# Nanobody substitutions against a DUF2442 domain-containing protein

Target, a DUF2442 domain-containing protein from Clostridiales Family XVII. Incertae Sedis: MPKATAIRFEEDRVVFALTNGGELAFPLTDFPRLRNATPEQRAQGKLVWGGTAARWDEIDEDISIQQLLTGED

Starting nanobody, numbered sequentially: QVQLQQSGGGLVQAGGSLRLSCAASGRTSSIVNVGWFRQAPGKEREFVGGINLILNDPTYADSVRGRFTISRDDAKATVYLQMNSLKPEDTAVYYCATLVPRPGTRFGSARSIWGQGTQVTVSS

Backbone model:
């Protein structure tokens, strides 16, 4: 299963670069804590769980890359 | 309302083995992953390995690859960390954790739930 290698933000999306060379991109409306965060807070995201998740400590948000890849609701 | 209860730590000689347990209680149906972490004195907590329970897909940190194995017993809602060929540098407090989905959000948005920690000490 691919893992994230980088996090970046576009105008209205969060984007995860993956080990397989692909990317996952999602609208910020999917993640209200990120949508409501300042650019400085968004920039604090770090890869955790060996690249299978991302964490923003100040806004207390975790995003599971594995859950995003499975598409489970 | 998910809780993780850890067990199985202790003192072992170098080259030995231990198995750690992470037993879930409460709304265990929300547990779709388990990760193992460790923290040695004066160091930051580091990832050891984890498992995606839906895909049964483990991931390991390079420092433990080939020595540690994650397994599960679904009937007991328990995940194990089998630690073989232990070295003094494996000495740490070990934690298990899970990422539970946040209600009312897209699947993928989560919060962390942590076990209480268990000490593993490897003597030379």
């Amino acid at each position: 299963m691919p893992k994230a290698t980088a996090i970046r933000f576009e105008e209205d999306r969060v984007v995860f670069a993956l080990t397989n060379g692909g990317e996952l991109a999602f609208p910020l409306t999917d993640f209200p804590r990120l949508r409501n965060a300042t650019p400085e807070q968004r920039a604090q995201g770090k890869l955790v769980w060996g690249g299978t998740a991302a964490r923003w400590d100040e806004i207390d948000e975790d995003i599971s890359i594995q859950q995003l890849l499975t598409g489970e609701d | 309302q998910v809780q993780l209860q850890q067990s199985g730590g202790g003192l072992v000689q170098a080259g030995g083995s231990l198995r750690l347990s992470c037993a879930a209680s409460g709304r265990t149906s929300s547990i779709v992953n388990v990760g193992w972490f460790r923290q040695a004195p004066g160091k930051e907590r580091e990832f050891v390995g984890g498992i995606n329970l839906i895909l049964n897909d483990p991931t390991y940190a390079d420092s433990v690859r080939g020595r540690f194995t994650i397994s599960r017993d679904d009937a007991k809602a328990t995940v194990y960390l089998q630690m073989n060929s232990l070295k003094p540098e494996d000495t740490a407090v070990y934690y298990c954790a899970t990422l539970v989905p946040r209600p009312g959000t897209r699947f993928g948005s989560a919060r962390s739930i942590w076990g209480q920690g268990t000490q593993v000490t490897v003597s030379s």

The starting nanobody surrounded target Trp49 with framework and loop residues, while its CDR3 ran along the strand from target Asp60 to Ser64. All structures were modeled, so every binding effect is a prediction, not a measurement. Each mutant was compared with the baseline, the best design up to that point. Substitutions always refer to the binder.

## V34L and A97L

Val34 in CDR1 grazed target Trp49, and Ala97 in CDR3 lay against it. The mutant ranked far worse and could not be placed reliably. The larger leucines may have crowded the space around the tryptophan.

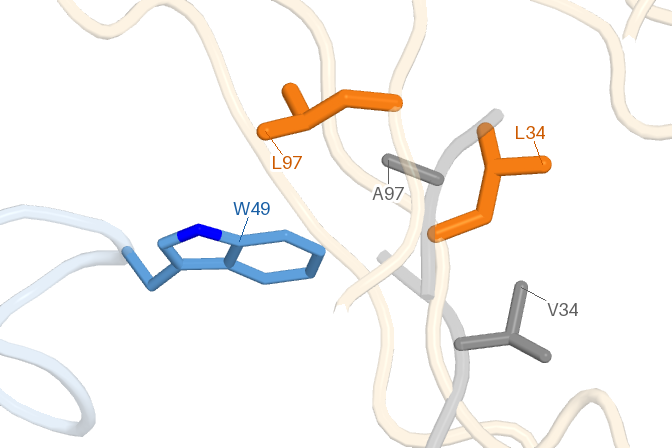
A97L and V34L beside target Trp49, with old side chains gray, new ones orange and target residues blue. Each close-up shows one of several predicted models, with close polar atoms joined by dashes; some don't hold up in repeat predictions, and the text doesn't count them.

## G35L, N52S and R106T

Gly35 skimmed target Trp49, and Asn52 in CDR2 met Gln66. Arg106 in CDR3 contacted target Phe26, Phe31 and Leu68 and formed a salt bridge with Asp30. A large predicted loss followed, with no dependable binding geometry. Threonine lacks arginine's reach and charge, but any of the substitutions could have contributed.

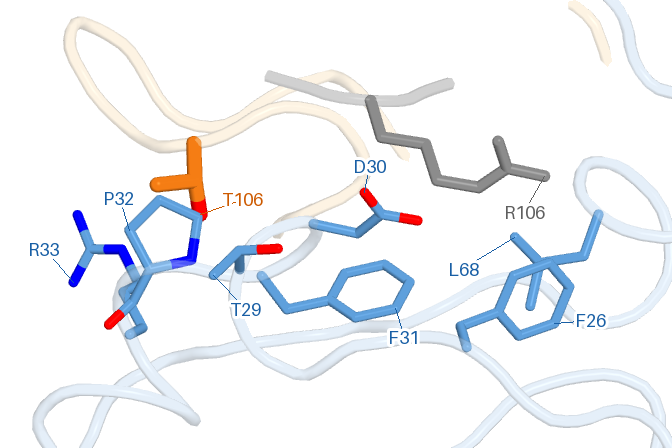
R106T, overlaid on the earlier pose, near target Phe26, Asp30, Phe31 and Leu68.

## R102N

Arg102 in CDR3 formed a salt bridge with target Glu61 and hydrogen-bonded to the Asp60 backbone, while lying against the like-charged Arg33. This mutant ranked worse. Asparagine only brushed Glu61, and binder Ser112 lost its backbone bond to target Asp62. The acidic patch apparently favored a long cation despite the neighboring arginine.

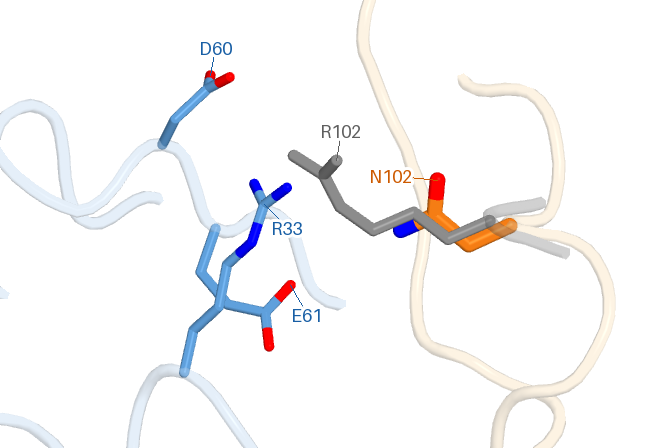
R102N with target Arg33, Asp60 and Glu61.

## P101N

Pro101 in CDR3 made only slight contact with target Gln67. Replacing it gave a predicted loss. Asparagine found no stable partner; proline's rigid ring may have helped shape the loop.

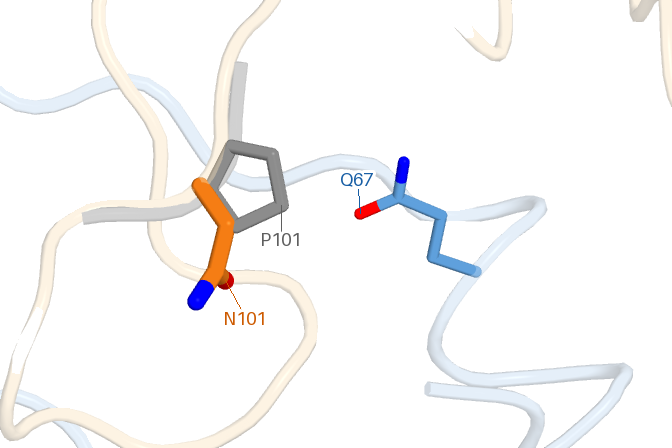
P101N beside target Gln67.

## I54R and S112E

Ile54 in CDR2 had no persistent target contact, whereas Ser112 hydrogen-bonded to target Asp62. The pair ranked better and became the baseline. Arg54 also lacked a stable partner, and Glu112 lay against target Arg55 and the like-charged Asp62. These contacts did not readily explain the gain.

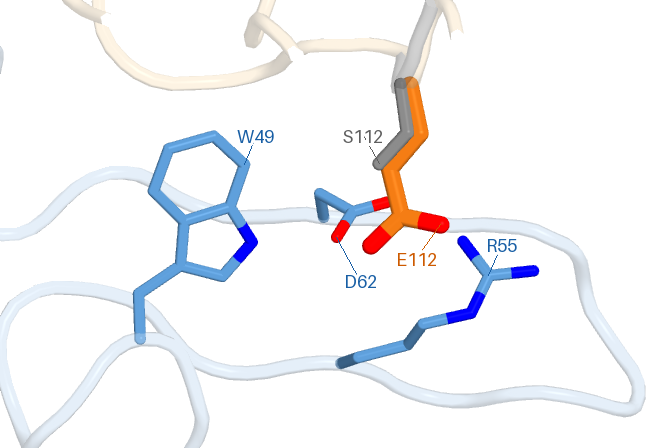
S112E with target Trp49, Arg55 and Asp62.

## A110V

Ala110 in CDR3 shared a backbone hydrogen bond with target Asp62. Valine brought a predicted gain and was kept. It preserved that bond and added packing against Asp62, Ile63 and Ser64. Although some contacts elsewhere shifted, the branched side chain probably fitted the strand more snugly.

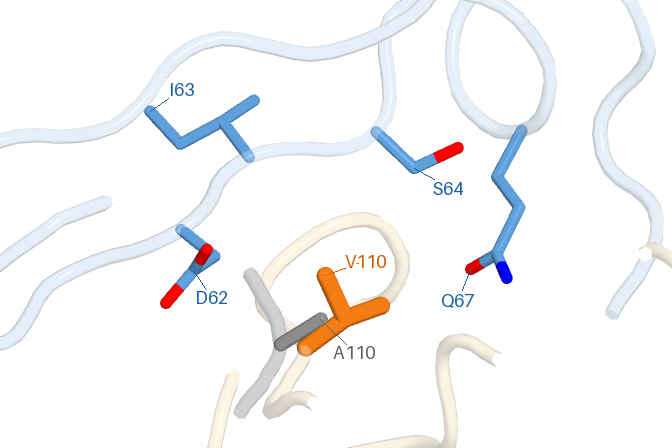
A110V with target Asp62, Ile63, Ser64 and Gln67.

## N33T, V34T and E112P

Asn33 and Val34 grazed target Trp49 in this baseline, while Glu112 hydrogen-bonded to it and sat close to Asp62. The mutant ranked better, and all three substitutions were carried forward. Thr33 settled against Trp49, Thr34 remained marginal, and Pro112 only brushed target Arg55 and Asp62. Closer packing or relief of charge repulsion could have helped, but the effects were not separated.

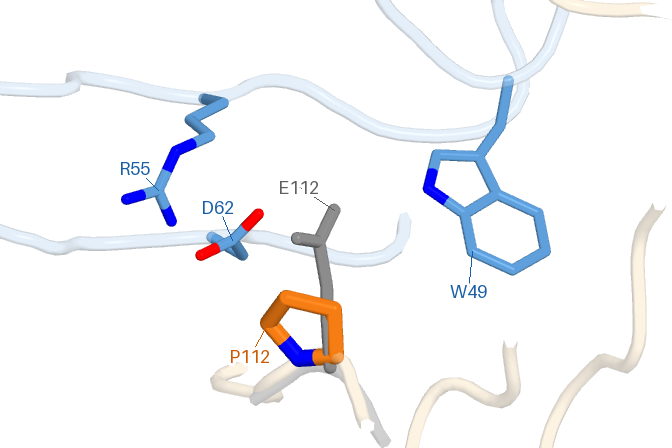
E112P with target Trp49, Arg55 and Asp62.

## L55W, L99G and R102T

Leu55 in CDR2 contacted target Met1, Gln66 and Thr70, and Leu99 in CDR3 rested on Trp49. Arg102 now formed salt bridges with target Asp60, Glu61 and Asp62. The predicted loss was large, and the model gave no trustworthy placement. Removing both a charged anchor and hydrophobic packing was a plausible cause, though tryptophan's bulk may also have mattered.

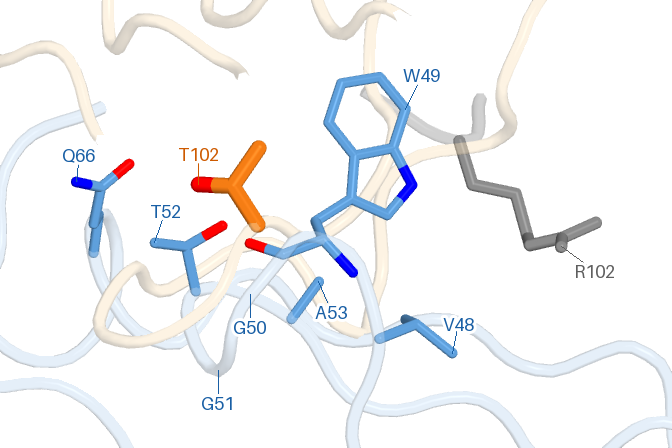
R102T, overlaid on the earlier pose, with target residues including Trp49, Thr52 and Gln66.

## R102A and G108D

Arg102 engaged the acidic patch, and Gly108 in CDR3 shared a backbone hydrogen bond with target Ser64. Together, the substitutions ranked far worse. Ala102 had no lasting target contact, while Asp108 kept the bond and pressed against target Gln67 and Leu68. Lost salt bridges likely contributed, and a carboxylate beside leucine may have added to the cost.

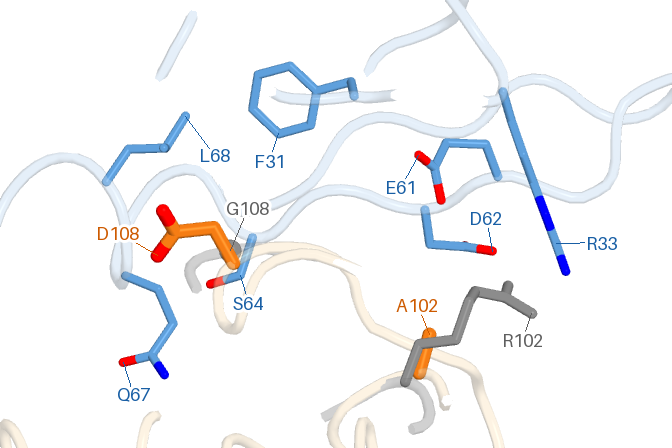
G108D and R102A with target residues including Arg33, Glu61, Ser64, Gln67 and Leu68.

## V110A

Val110 covered target Asp62, Ile63 and Ser64. Reverting it produced a predicted loss. Alanine retained the backbone bond but gave up the packing, supporting the inference that valine's side chain was useful.

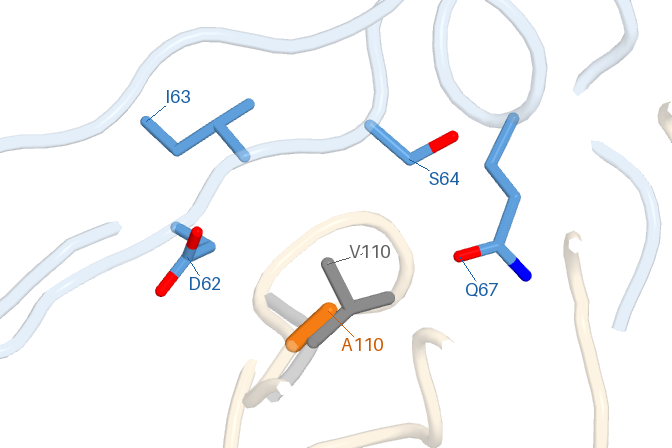
V110A with target Asp62, Ile63, Ser64 and Gln67.

## L99R, G108A and V110E

Leu99 lay on target Trp49, while Gly108 and Val110 bonded to the strand's backbone at Ser64 and Asp62. This combination ranked worse. Arg99 gained a salt bridge to target Asp62, and Ala108 touched Gln67 and Leu68. However, Glu110 no longer packed against Asp62 or Ile63, and binder Arg102 lost its bridge to Glu61. An acid at 110 probably suited this acidic strand poorly.

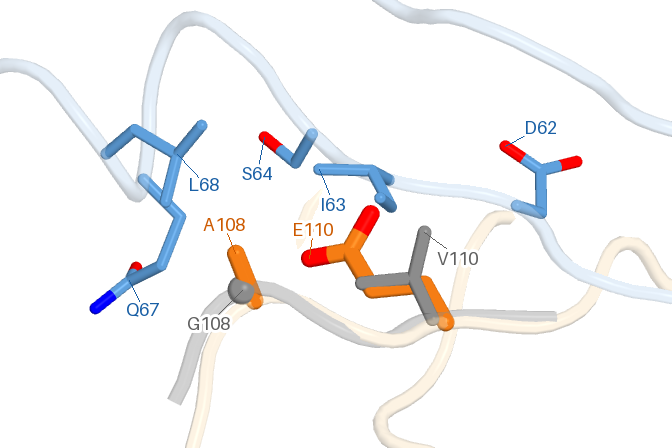
G108A and V110E with target Asp62, Ile63, Ser64, Gln67 and Leu68.

## L55A, F107W and V110I

Leu55 contacted target Met1, Gln66 and Thr70, Phe107 in CDR3 lay across Gln67 and Gly71 to Asp73, and Val110 covered the strand. The result was a predicted loss. Ala55 merely grazed Met1, Trp107 bonded to the Gln67 backbone but left Asp73, and Ile110 matched valine's contacts. Reduced packing at 55 was one possible cause.

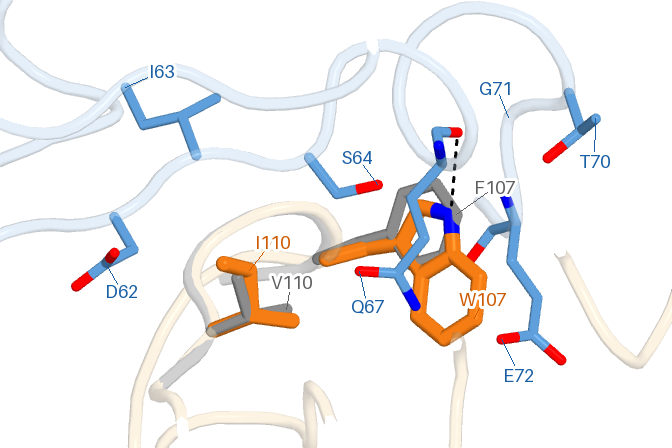
F107W and V110I with target Asp62 to Ser64, Gln67 and Thr70 to Glu72.

## D57Y

Asp57 in CDR2 lightly touched target Met1 and Gln66. The ranking was essentially unchanged, and the baseline stood. Tyr57 packed against Met1, but binder Leu55 lost that contact and Thr59 moved from target Lys3 to Thr52, suggesting an even trade.

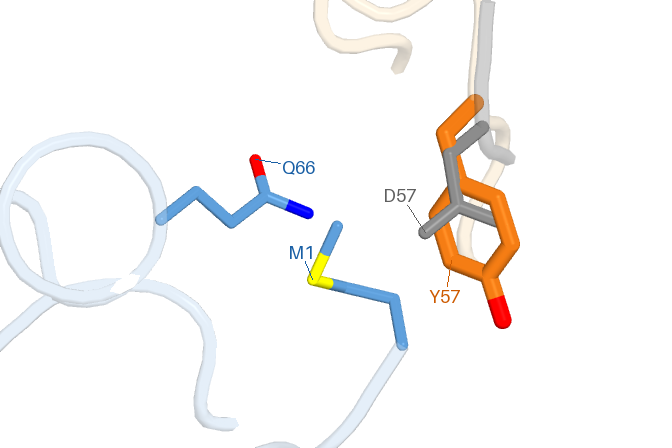
D57Y with target Met1 and Gln66.

## N52Y

Asn52 lay against target Gln66 and hydrogen-bonded to it. Tyrosine gave a predicted gain and entered the baseline. Its ring reached target Met1, Gln66, Gln67 and Thr70, and it hydrogen-bonded to Thr70. Binder Arg54 also traded a salt bridge with target Glu72 for one with Asp73 and bonded to the Gly71 backbone. The larger side chain appeared to fill space that asparagine had left open.

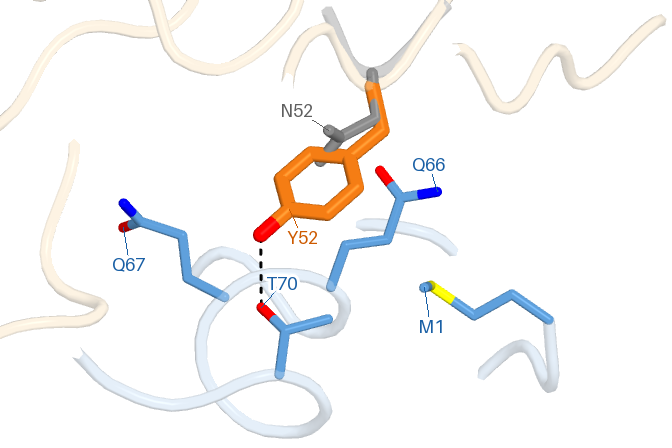
N52Y with target Met1, Gln66, Gln67 and Thr70.

## F107Y

Phe107 rested on target Gln67, Gly71 and Glu72. The mutant ranked about level and was not retained. Tyrosine kept those contacts and added a hydrogen bond to the Gly71 backbone, which may only have repaid the cost of shedding water.

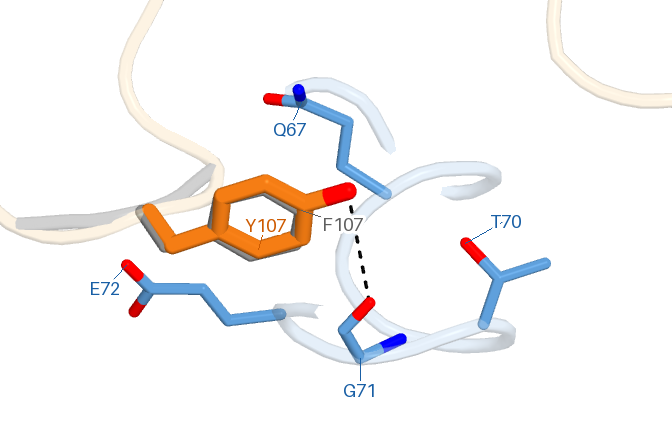
F107Y with target Gln67, Thr70, Gly71 and Glu72.

## T34A

Thr34 made marginal contact with target Trp49. Predicted binding hardly changed, so threonine stayed. Alanine grazed Trp49 similarly, suggesting that the threonine hydroxyl contributed little.

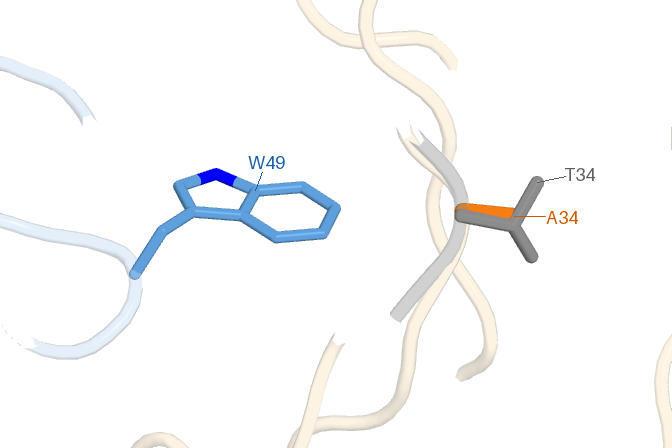
T34A beside target Trp49.

## T34F, A97L and T98W

Thr34 and Thr98 skimmed target Trp49, and Ala97 sat against it. Enlarging all three caused a large predicted loss. Leu97 still met Trp49, Phe34 only grazed it, and Trp98 found no stable partner. Binder Arg106 lost target Phe26 and Phe31, and Arg54 lost its bridge to Asp73. The bulk may have displaced the loops. Both mutants containing A97L ranked far worse, but it was never tested alone.

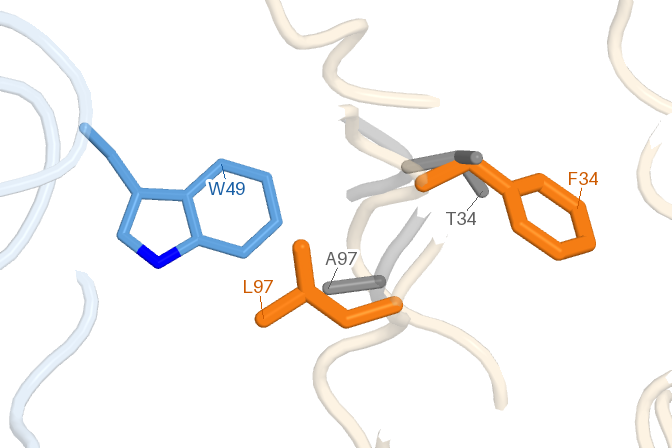
A97L and T34F beside target Trp49.

## Y52V

Tyr52 spanned target Met1, Gln66, Gln67 and Thr70. With valine, the design ranked worse. Val52 reached only target Thr52 and Gln66, the Thr70 hydrogen bond disappeared, and binder Arg54 lost its bond to Gly71. A new salt bridge from binder Asp57 to target Lys3 apparently did not make up for tyrosine's reach.

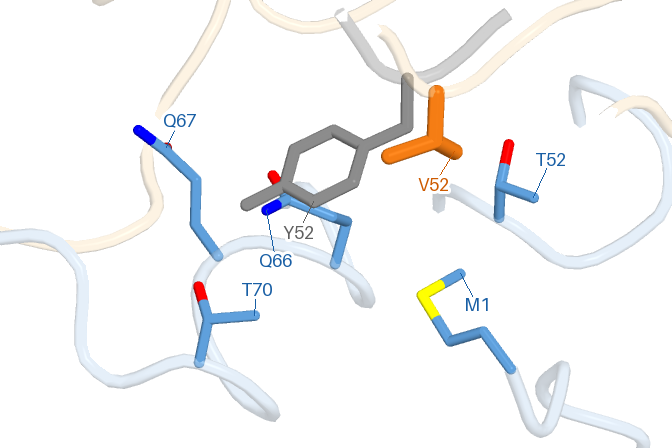
Y52V with target Met1, Thr52, Gln66, Gln67 and Thr70.

## Final design

The best design carried N33T, V34T, N52Y, I54R, A110V and S112P. It ranked far better than the start, and its interface was predicted with confidence.

Final sequence: QVQLQQSGGGLVQAGGSLRLSCAASGRTSSIVTTGWFRQAPGKEREFVGGIYLRLNDPTYADSVRGRFTISRDDAKATVYLQMNSLKPEDTAVYYCATLVPRPGTRFGSVRPIWGQGTQVTVSS

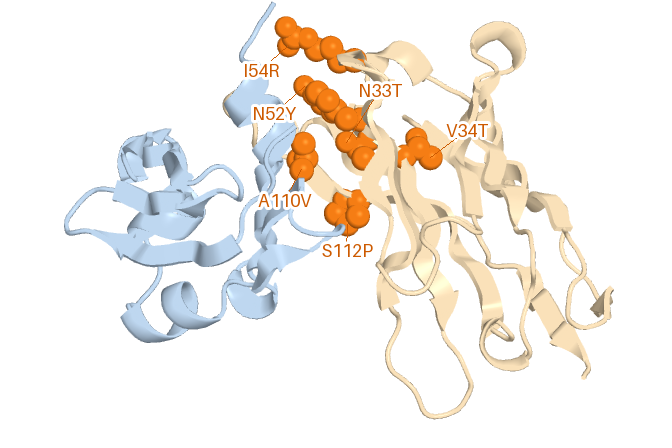
The final complex, with the target pale blue, the binder pale orange and side chains that differ from the start as orange spheres.

## What the predictions favored

Single substitutions gave the clearest support to three binder positions. Position 102 favored arginine against target Asp60 to Asp62. Position 110 favored valine, a branched hydrophobic residue, over alanine on the strand. Position 52 favored tyrosine, with a ring to span target Met1 to Thr70 and a hydroxyl to bond with the latter. Proline was also preferred to asparagine at 101.

Other contacts were not isolated. Binder Thr33, Phe37, Phe47, Ala97 and Leu99 enclosed target Trp49, and Gly108 paired with the Ser64 backbone. Arg106 and Arg54 engaged target Asp30 and Asp73, respectively, while Leu55 covered Met1 and Thr70. Position 107 accepted phenylalanine or tyrosine, and position 34 threonine or alanine.

The predictions argued against removing Arg102 or shrinking residues 52 and 110. Less certainly, they disfavored added bulk near target Trp49 and acids at binder positions 108 and 110. An extra contact or hydrogen bond did not by itself ensure a predicted gain.